# A nanobody against a Halobacteriovorax PqqD family protein

The surface this nanobody covered on its target, a PqqD family protein from Halobacteriovorax, brought together the N-terminal loop, an exposed helical face and the C-terminal tail of the chain shown. It mixed hydrophobic side chains with charged ones.

Target sequence: MSTFENIKIKFQEEIVSRKNENGSVILMKMDNSDVFFKVDGIAAEIYKELEKGKPLSEIFTSLTEKFPGKEDQITNDINSLLKKMRDYNLLCA

Starting nanobody: QVQLVETGGGLVQPGGSLRLSCTASGFTVILSDMTWYRQAPGKQRELVAVIRFLQTDANYTDSVRGRFTISRDNTKNMVYLQMNSLKPEDTAVYYCNVDGSSSWGQGTQVTVSS

Predicted starting complex, target first:
């Protein structure tokens, strides 16, 4: 089973995303903070699944099934994306 | 403001158990890397246990593996260290820490003595 908690990550309501044709996502915060950044690759897939409300442990499991042998990379990408979103105040407590 | 308050220490006989608590305010423990450290007299502070950001797995220093368990209570925003089969060499002040920060609480004294 996943090393990640079985929780749904909630986003601040001010988040706006734009999904590009190449699979990447632009994240913005709709307030006066000027938060803006691009997520691509596995991080974009992680974000799209989080946006659908999928529990974190299920996202980890589905990604490890889709990309066998990449468990360490997937772990690092989840942590990096979510720590970045936390640091930009995009996550709900 | 980030605050950490360690409680639950005390005097216990070898082979006994204690449960340490870390009460966190100003941040969310499930959204943080949470670590227990300890410092014995005349020694450097050493890592004891870690439970990582959004993960259920924990890692331990070898001397406590199988005896100590780190856990989180996300409802109470607390971290615990369950210490079983205590030995005199576990005598130390125990500190919790968030994200490897330089901020420390007062710690809680654990003394294992017959």
């Amino acid at each position: 089973m996943s090393t990640f908690e079985n929780i749904k990550i909630k986003f601040q309501e001010e988040i706006v995303s734009r999904k590009n044709e190449n699979g990447s996502v632009i994240l913005m915060k709709m307030d006066n903070s000027d938060v803006f950044f691009k997520v691509d690759g596995i991080a974009a897939e992680i974000y799209k699944e989080l946006e659908k409300g999928k529990p974190l442990s299920e996202i980890f499991t589905s990604l490890t099934e889709k990309f066998p042998g990449k468990e360490d990379q997937i772990t690092n990408d989840i942590n990096s994306l979510l720590k970045k979103m936390r640091d930009y105040n995009l996550l709900c407590a | 403001q980030v605050q950490l308050v360690e409680t639950g220490g005390g005097l216990v006989q070898p082979g006994g158990s204690l449960r340490l608590s870390c009460t966190a305010s100003g941040f969310t423990v499930i959204l943080s890397d949470m670590t227990w450290y300890r410092q014995a007299p005349g020694k450097q502070r050493e890592l004891v246990a870690v439970i990582r950001f959004l993960q259920t797995d924990a890692n331990y220093t070898d001397s406590v593996r199988g005896r100590f368990t780190i856990s989180r209570d996300n409802t109470k925003n607390m971290v615990y260290l369950q210490m079983n089969s205590l030995k005199p060499e576990d005598t130390a002040v125990y500190y919790c820490n968030v994200d490897g920060s330089s901020s420390w609480g007062q710690g809680t004294q654990v003394t294992v003595s017959s």

All structures and outcomes here were computed rather than measured, with each effect judged by comparing predicted interfaces. Numbering is sequential along each chain and follows no antibody scheme.

In the starting model, the binder's CDR2 lay along target residues Thr3 to Glu5 and reached across to the helix bearing Lys83 and Arg86. CDR1 and CDR3 also met that helix, while framework Arg72 paired with target Glu5. Each design below mutated the best binder so far, called the parent.

## 1. T28L + L54R

T28L + L54R was predicted to leave the binder far less potent than the parent, and no reliable complex emerged. Binder Thr28 in CDR1 had only grazed target Ala93. Leu54 in CDR2 had packed against target Ile9, Leu56 and Leu82 while sharing a backbone hydrogen bond with Glu5. A charge in that hydrophobic pocket seemed the likelier problem, although the mutations were not separated.

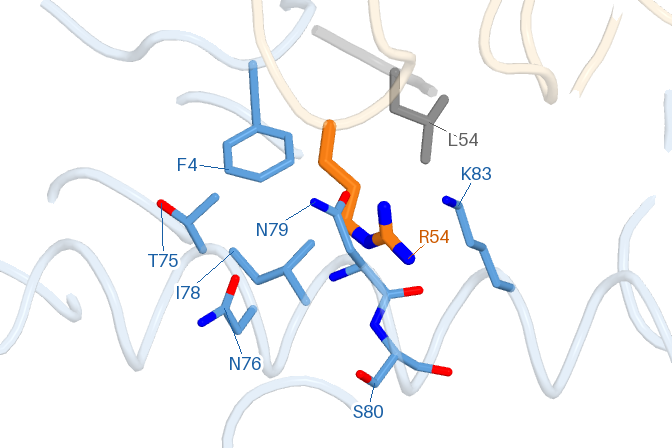
L54R overlaid on the parent's pose near target Phe4, Ile78 and Asn79, with the old side chain gray, the new one orange and target residues blue. Each close-up shows one of several predicted models, with close polar atoms joined by dashes; the text follows the consensus of the predictions, so the two can differ.

## 2. Q55M

Against the parent, Q55M came out stronger in the prediction. Gln55 in the binder's CDR2 had packed on target Phe4, and methionine kept that contact while adding Thr3 and Thr75. Its flexible, nonpolar chain probably fitted better against the aromatic ring and the threonine methyl groups. This design became the parent.

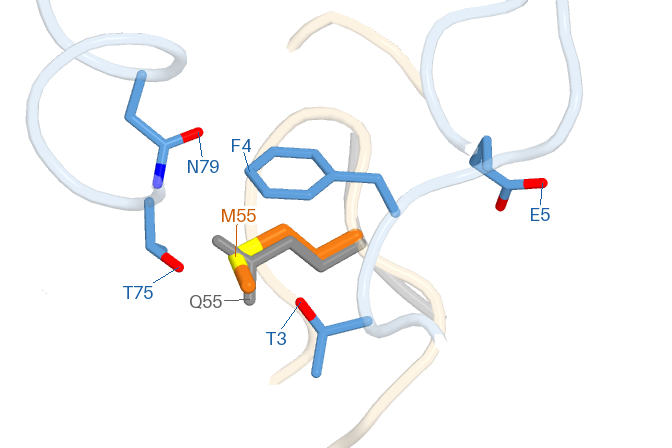
Q55M with target Thr3, Phe4 and Thr75.

## 3. L31F + F53M + D99G

Introducing L31F + F53M + D99G impaired predicted binding, and the nanobody adopted a different pose. Binder Leu31, Phe53 and Asp99 had all engaged target Arg86, through a backbone hydrogen bond, packing and a salt bridge respectively.

Now Phe31 lay against target Phe37, Val39, Leu81 and Lys84, with a backbone hydrogen bond to Asp40, while binder Met53 and Gly99 made only glancing contacts. Changing several partners of Arg86 together may have released the original pose.

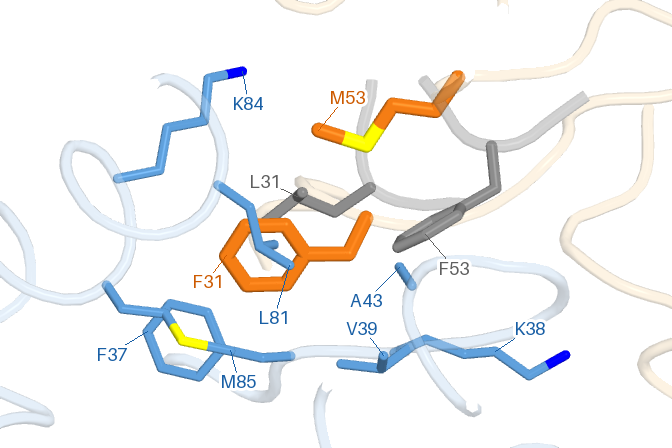
L31F + F53M, with the old binder overlaid on the new pose, near target Phe37, Val39, Leu81 and Lys84.

## 4. T28P + L31F + L54N

The predicted affinity of T28P + L31F + L54N sank far below the parent's, with no dependable pose. Proline would constrain the binder's CDR1, phenylalanine added bulk near target Arg86, and asparagine put a polar amide where Leu54 had met hydrophobic target side chains. Any of these could have contributed.

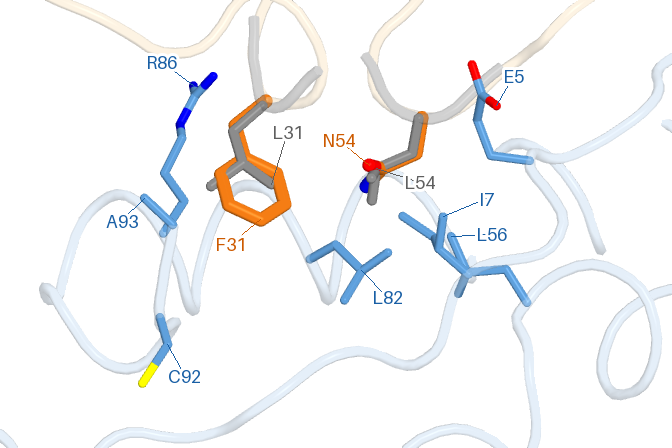
L54N and L31F with target Leu56, Leu82 and Arg86.

## 5. F53Y

The binder bearing F53Y was expected to stick far worse than the parent, and could not be placed with confidence. Its Phe53, in CDR2, had rested on target Asn79, Leu82, Lys83 and Arg86. Tyrosine adds only a hydroxyl, so the ring tip perhaps lacked either room or a hydrogen-bonding partner against this helix.

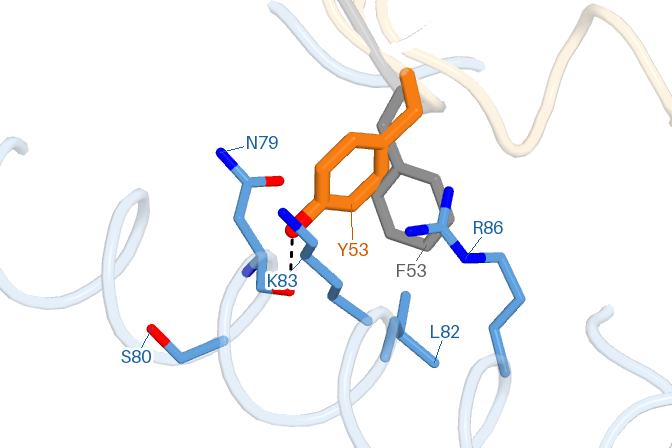
F53Y with target Asn79, Leu82, Lys83 and Arg86.

## 6. M55K

According to the prediction, M55K bound worse than the parent. Binder Lys55 still packed on target Thr3 and Phe4 but lost Thr75. Lysine is about as long as methionine, but its charged tip gained no salt bridge here, which may explain the poorer result.

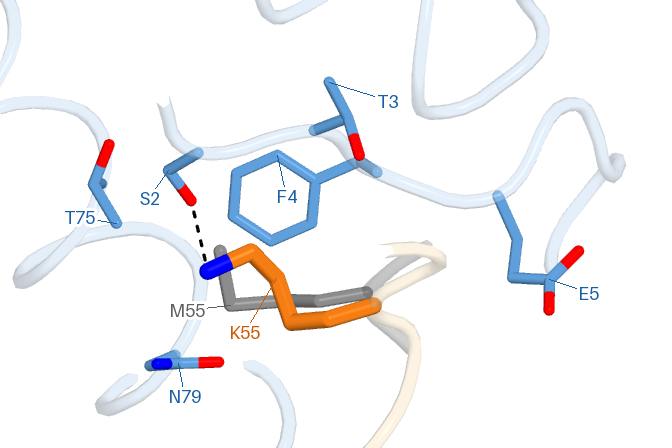
M55K with target Thr3, Phe4 and Thr75.

## 7. L54N + T56Y + D57L

L54N + T56Y + D57L made for a far less potent binder in the model, with no credible docking. Besides removing Leu54 from its pocket, it altered binder Thr56, which had hydrogen-bonded to the backbone of target Thr3 and packed on Glu5, and Asp57, which had packed on Thr3. The combined changes probably disturbed how CDR2 lay along the target's N-terminal loop.

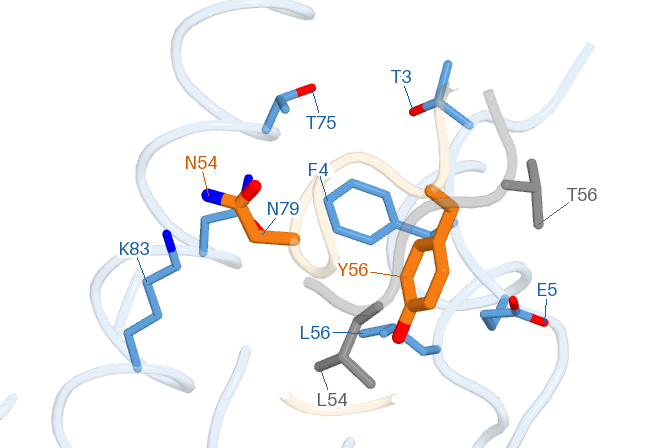
T56Y and L54N overlaid on the parent's pose, with target Thr3, Phe4, Glu5 and Leu56.

## 8. L31Q

L31Q and the parent were roughly equivalent in predicted binding. Gln31 in the binder's CDR1 kept the backbone hydrogen bond to target Arg86, a contact that needs no particular side chain. It added a hydrogen bond to the backbone of target Cys92, which may simply have replaced bonds to water. The parent was retained.

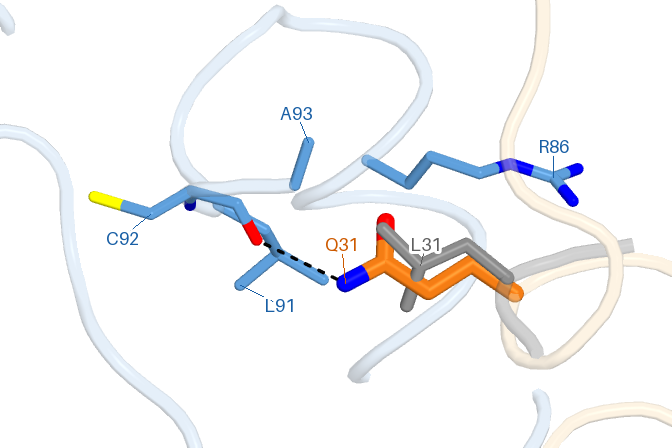
L31Q with target Arg86, Leu91 and Cys92.

## 9. L31Q + R52S

Introducing L31Q + R52S severely impaired predicted binding and left the pose unresolved. Because L31Q alone had been neutral, suspicion fell on R52S. Yet Arg52, in the binder's CDR2, had only brushed target Thr75 and Asn79, so its contacts did not explain the loss. It may have helped shape the loop.

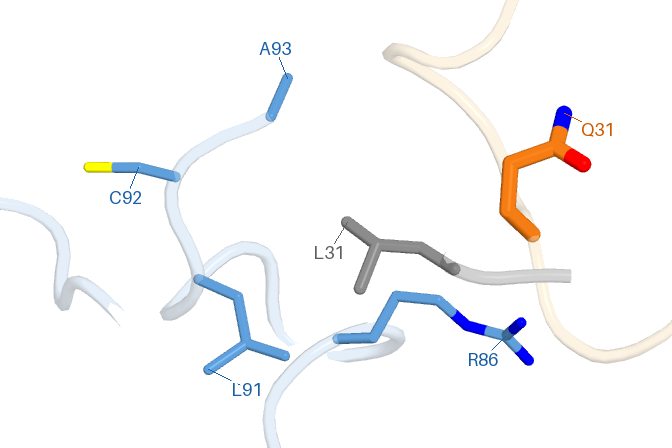
L31Q overlaid on the parent's pose, with target Arg86, Leu91 and Cys92.

## 10. L31Y

The predicted affinity of L31Y stayed about level with the parent's. Binder Tyr31 preserved the backbone hydrogen bond to target Arg86, packed on Arg86, Leu91 and Cys92, and hydrogen-bonded to the Cys92 backbone. There was evidently room for a ring, but the added contacts brought no clear gain, and the parent stood.

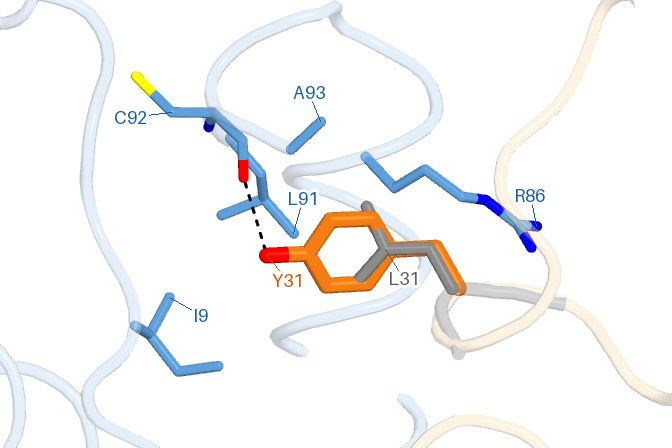
L31Y with target Arg86, Leu91 and Cys92.

## 11. D33Y

With D33Y, the binder was expected to hold the target far less well than the parent did, and no convincing complex formed. Asp33 in its CDR1 had made a salt bridge with target Lys83. Tyrosine removed the charge and added considerable bulk, and either could have been responsible.

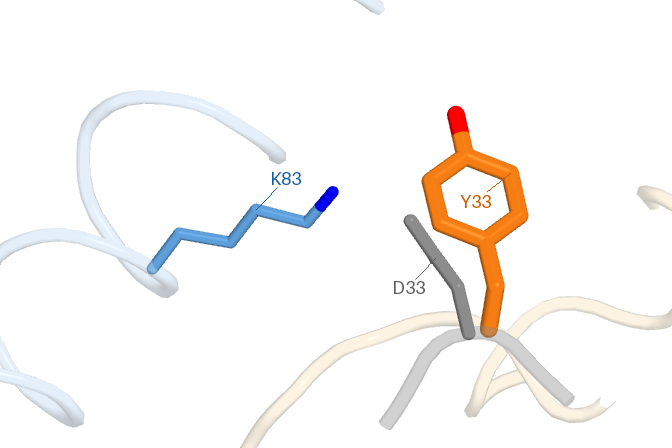
D33Y overlaid on the parent's pose beside target Lys83.

## 12. L31K

The prediction had L31K binding far worse than the parent, without a trustworthy pose. Binder position 31 had accepted leucine, glutamine and tyrosine, all uncharged. Lysine would bring a positive charge close to target Arg86, making repulsion a plausible cause.

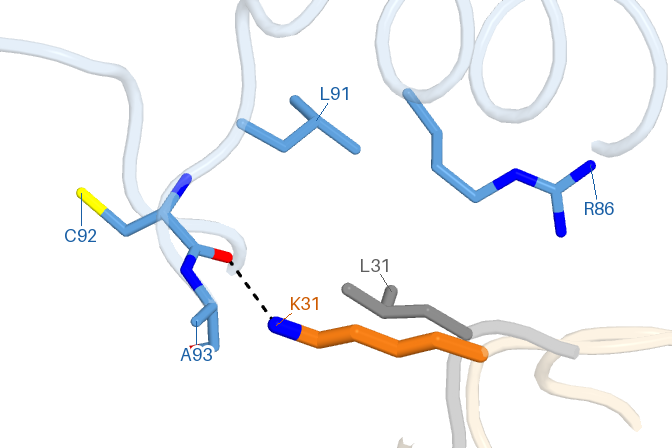
L31K with target Arg86, Leu91 and Cys92.

## 13. F53Y + L54N + T56N

F53Y + L54N + T56N was predicted to cut potency sharply relative to the parent, and its placement was uncertain. F53Y had done as much alone. The effects of putting asparagine in the Leu54 pocket and at binder position 56, beside target Thr3, therefore could not be read separately.

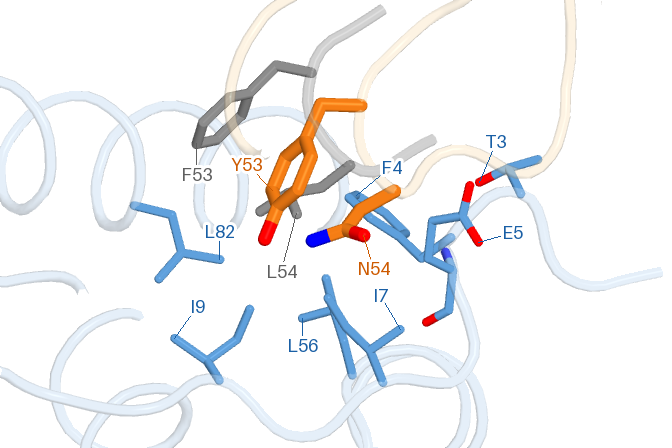
L54N and F53Y overlaid on the parent's pose, with target Phe4, Ile9, Leu56 and Leu82.

## 14. R52S + F53L + L54F

Compared with the parent, R52S + F53L + L54F was far weaker in the model and gave no reliable pose. Binder positions 53 and 54 stayed hydrophobic, but swapping ring and branched chain changed the shape presented to target Leu82 and its neighbours. With the already suspect R52S included, neither swap could be judged individually.

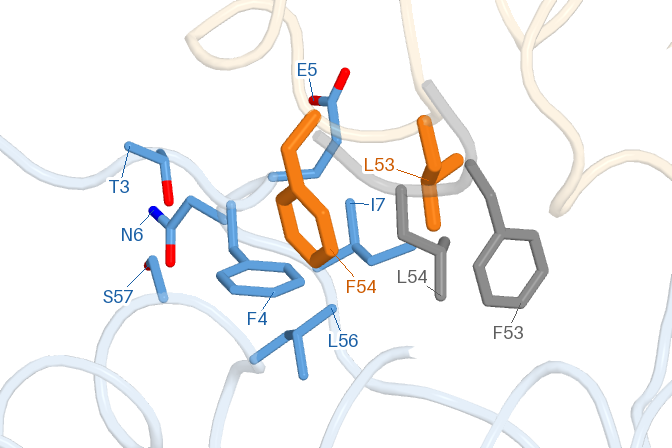
L54F and F53L overlaid on the parent's pose, with target Phe4, Glu5, Ile7 and Leu56.

## 15. L31Y + S32Y + M55H

Introducing L31Y + S32Y + M55H improved predicted binding, and this design became the parent. Binder Tyr31 packed on target Ile9, Arg86 and Leu91, with hydrogen bonds to Arg86 and the Cys92 backbone. Tyr32 packed on Arg86, which serine had scarcely reached. His55 gave up methionine's contact with target Thr75 but kept Thr3 and Phe4, adding hydrogen bonds to Thr3 and Asn79.

The rest of the interface adjusted. Binder Thr28 settled on target Ala93, Asn74 hydrogen-bonded to Glu5, and Leu54 traded Ile9 for Phe4. Binder Phe53 left target Leu82, and the salt bridge from Asp33 to Lys83 disappeared, suggesting that it was dispensable in this setting. L31Y had been neutral alone, so the gain probably required S32Y, M55H or both.

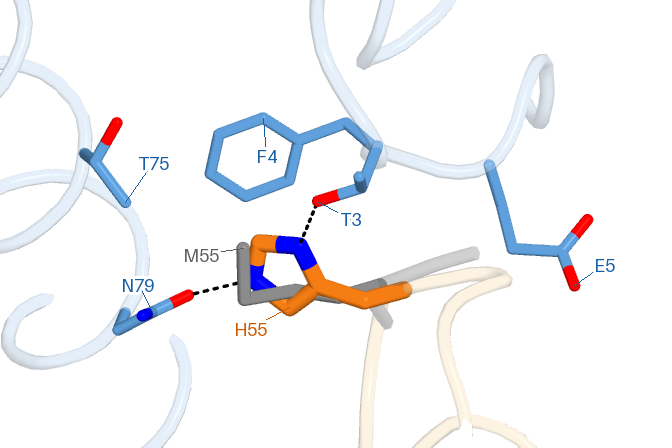
M55H with target Thr3, Phe4, Thr75 and Asn79.

## 16. L54H

The predicted affinity of L54H fell far below the new parent's, and the pose was no longer well defined. Binder Leu54 had been packing on target Phe4, Leu56 and Leu82. Histidine could in principle keep the backbone bond to Glu5, so its flat, polar ring was probably a poor match for the pocket. Here the loss could be assigned to position 54 alone.

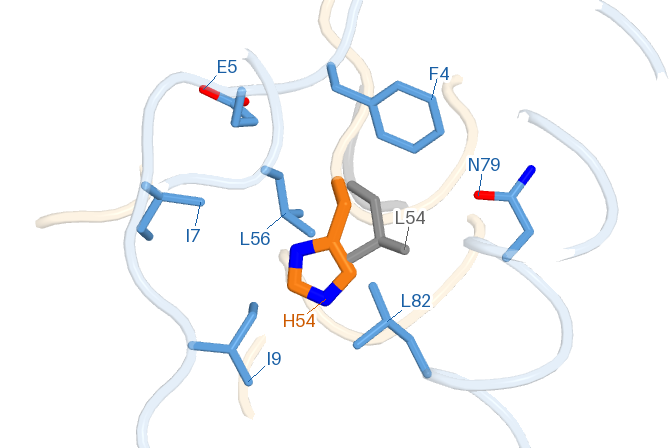
L54H with target Phe4, Glu5, Leu56 and Leu82.

## 17. T28W + F53L

The binder bearing T28W + F53L was expected to stick better than the parent, and replaced it. Trp28 extended the CDR1 contact from target Ala93 to Cys92, plausibly by laying its broad ring over the tail. Binder Leu53 kept the packing on target Lys83 but lost Asn79. A smaller hydrophobic residue was thus accommodated there, although the gain could not be divided between the mutations.

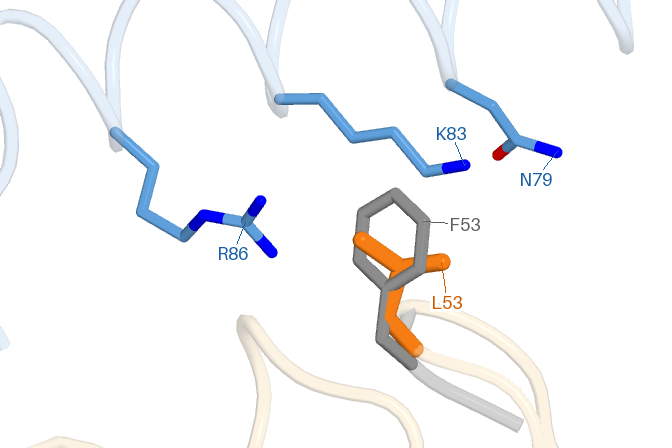
F53L with target Asn79, Lys83 and Arg86.

## The resulting binder

The best design carried T28W + L31Y + S32Y + F53L + M55H, with position 55 having passed from glutamine through methionine. Its interface was modelled with confidence, and its predicted binding was far better than that of the starting nanobody.

Final sequence: QVQLVETGGGLVQPGGSLRLSCTASGFWVIYYDMTWYRQAPGKQRELVAVIRLLHTDANYTDSVRGRFTISRDNTKNMVYLQMNSLKPEDTAVYYCNVDGSSSWGQGTQVTVSS

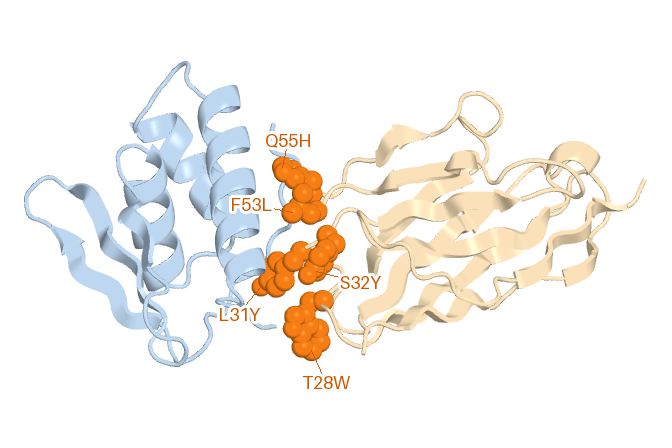
The whole final complex, with the target pale blue, the binder pale orange and side chains that differ from the start shown as orange spheres.

## What this target wants from a binder

The predictions favored an interface built around CDR2. Binder Leu54 sat among target Phe4, Leu56, Asn79 and Leu82, and it and Thr56 paired backbone to backbone with target Glu5 and Thr3. Every design replacing Leu54 fared far worse, although only histidine was tested alone. Binder Arg52 and Asp57 also hydrogen-bonded to target Thr3, while framework Arg72 and Asn74 held Glu5.

Beside this anchor, the models favored a hydrophobic residue without a hydroxyl at binder position 53, either phenylalanine or leucine. Position 55 suited a side chain that could pack on target Thr3 and Phe4: methionine beat glutamine and lysine, and histidine added hydrogen bonds in the best combination.

In CDR1, the favored design set tyrosines at positions 31 and 32 against target Arg86 and tryptophan at 28 against the C-terminal tail, though each improved predicted binding only as part of a combination. The predictions argued against lysine at binder position 31 or 55, tyrosine at 33 or 53, and probably serine at 52, even where the original side chain seemed to contribute little.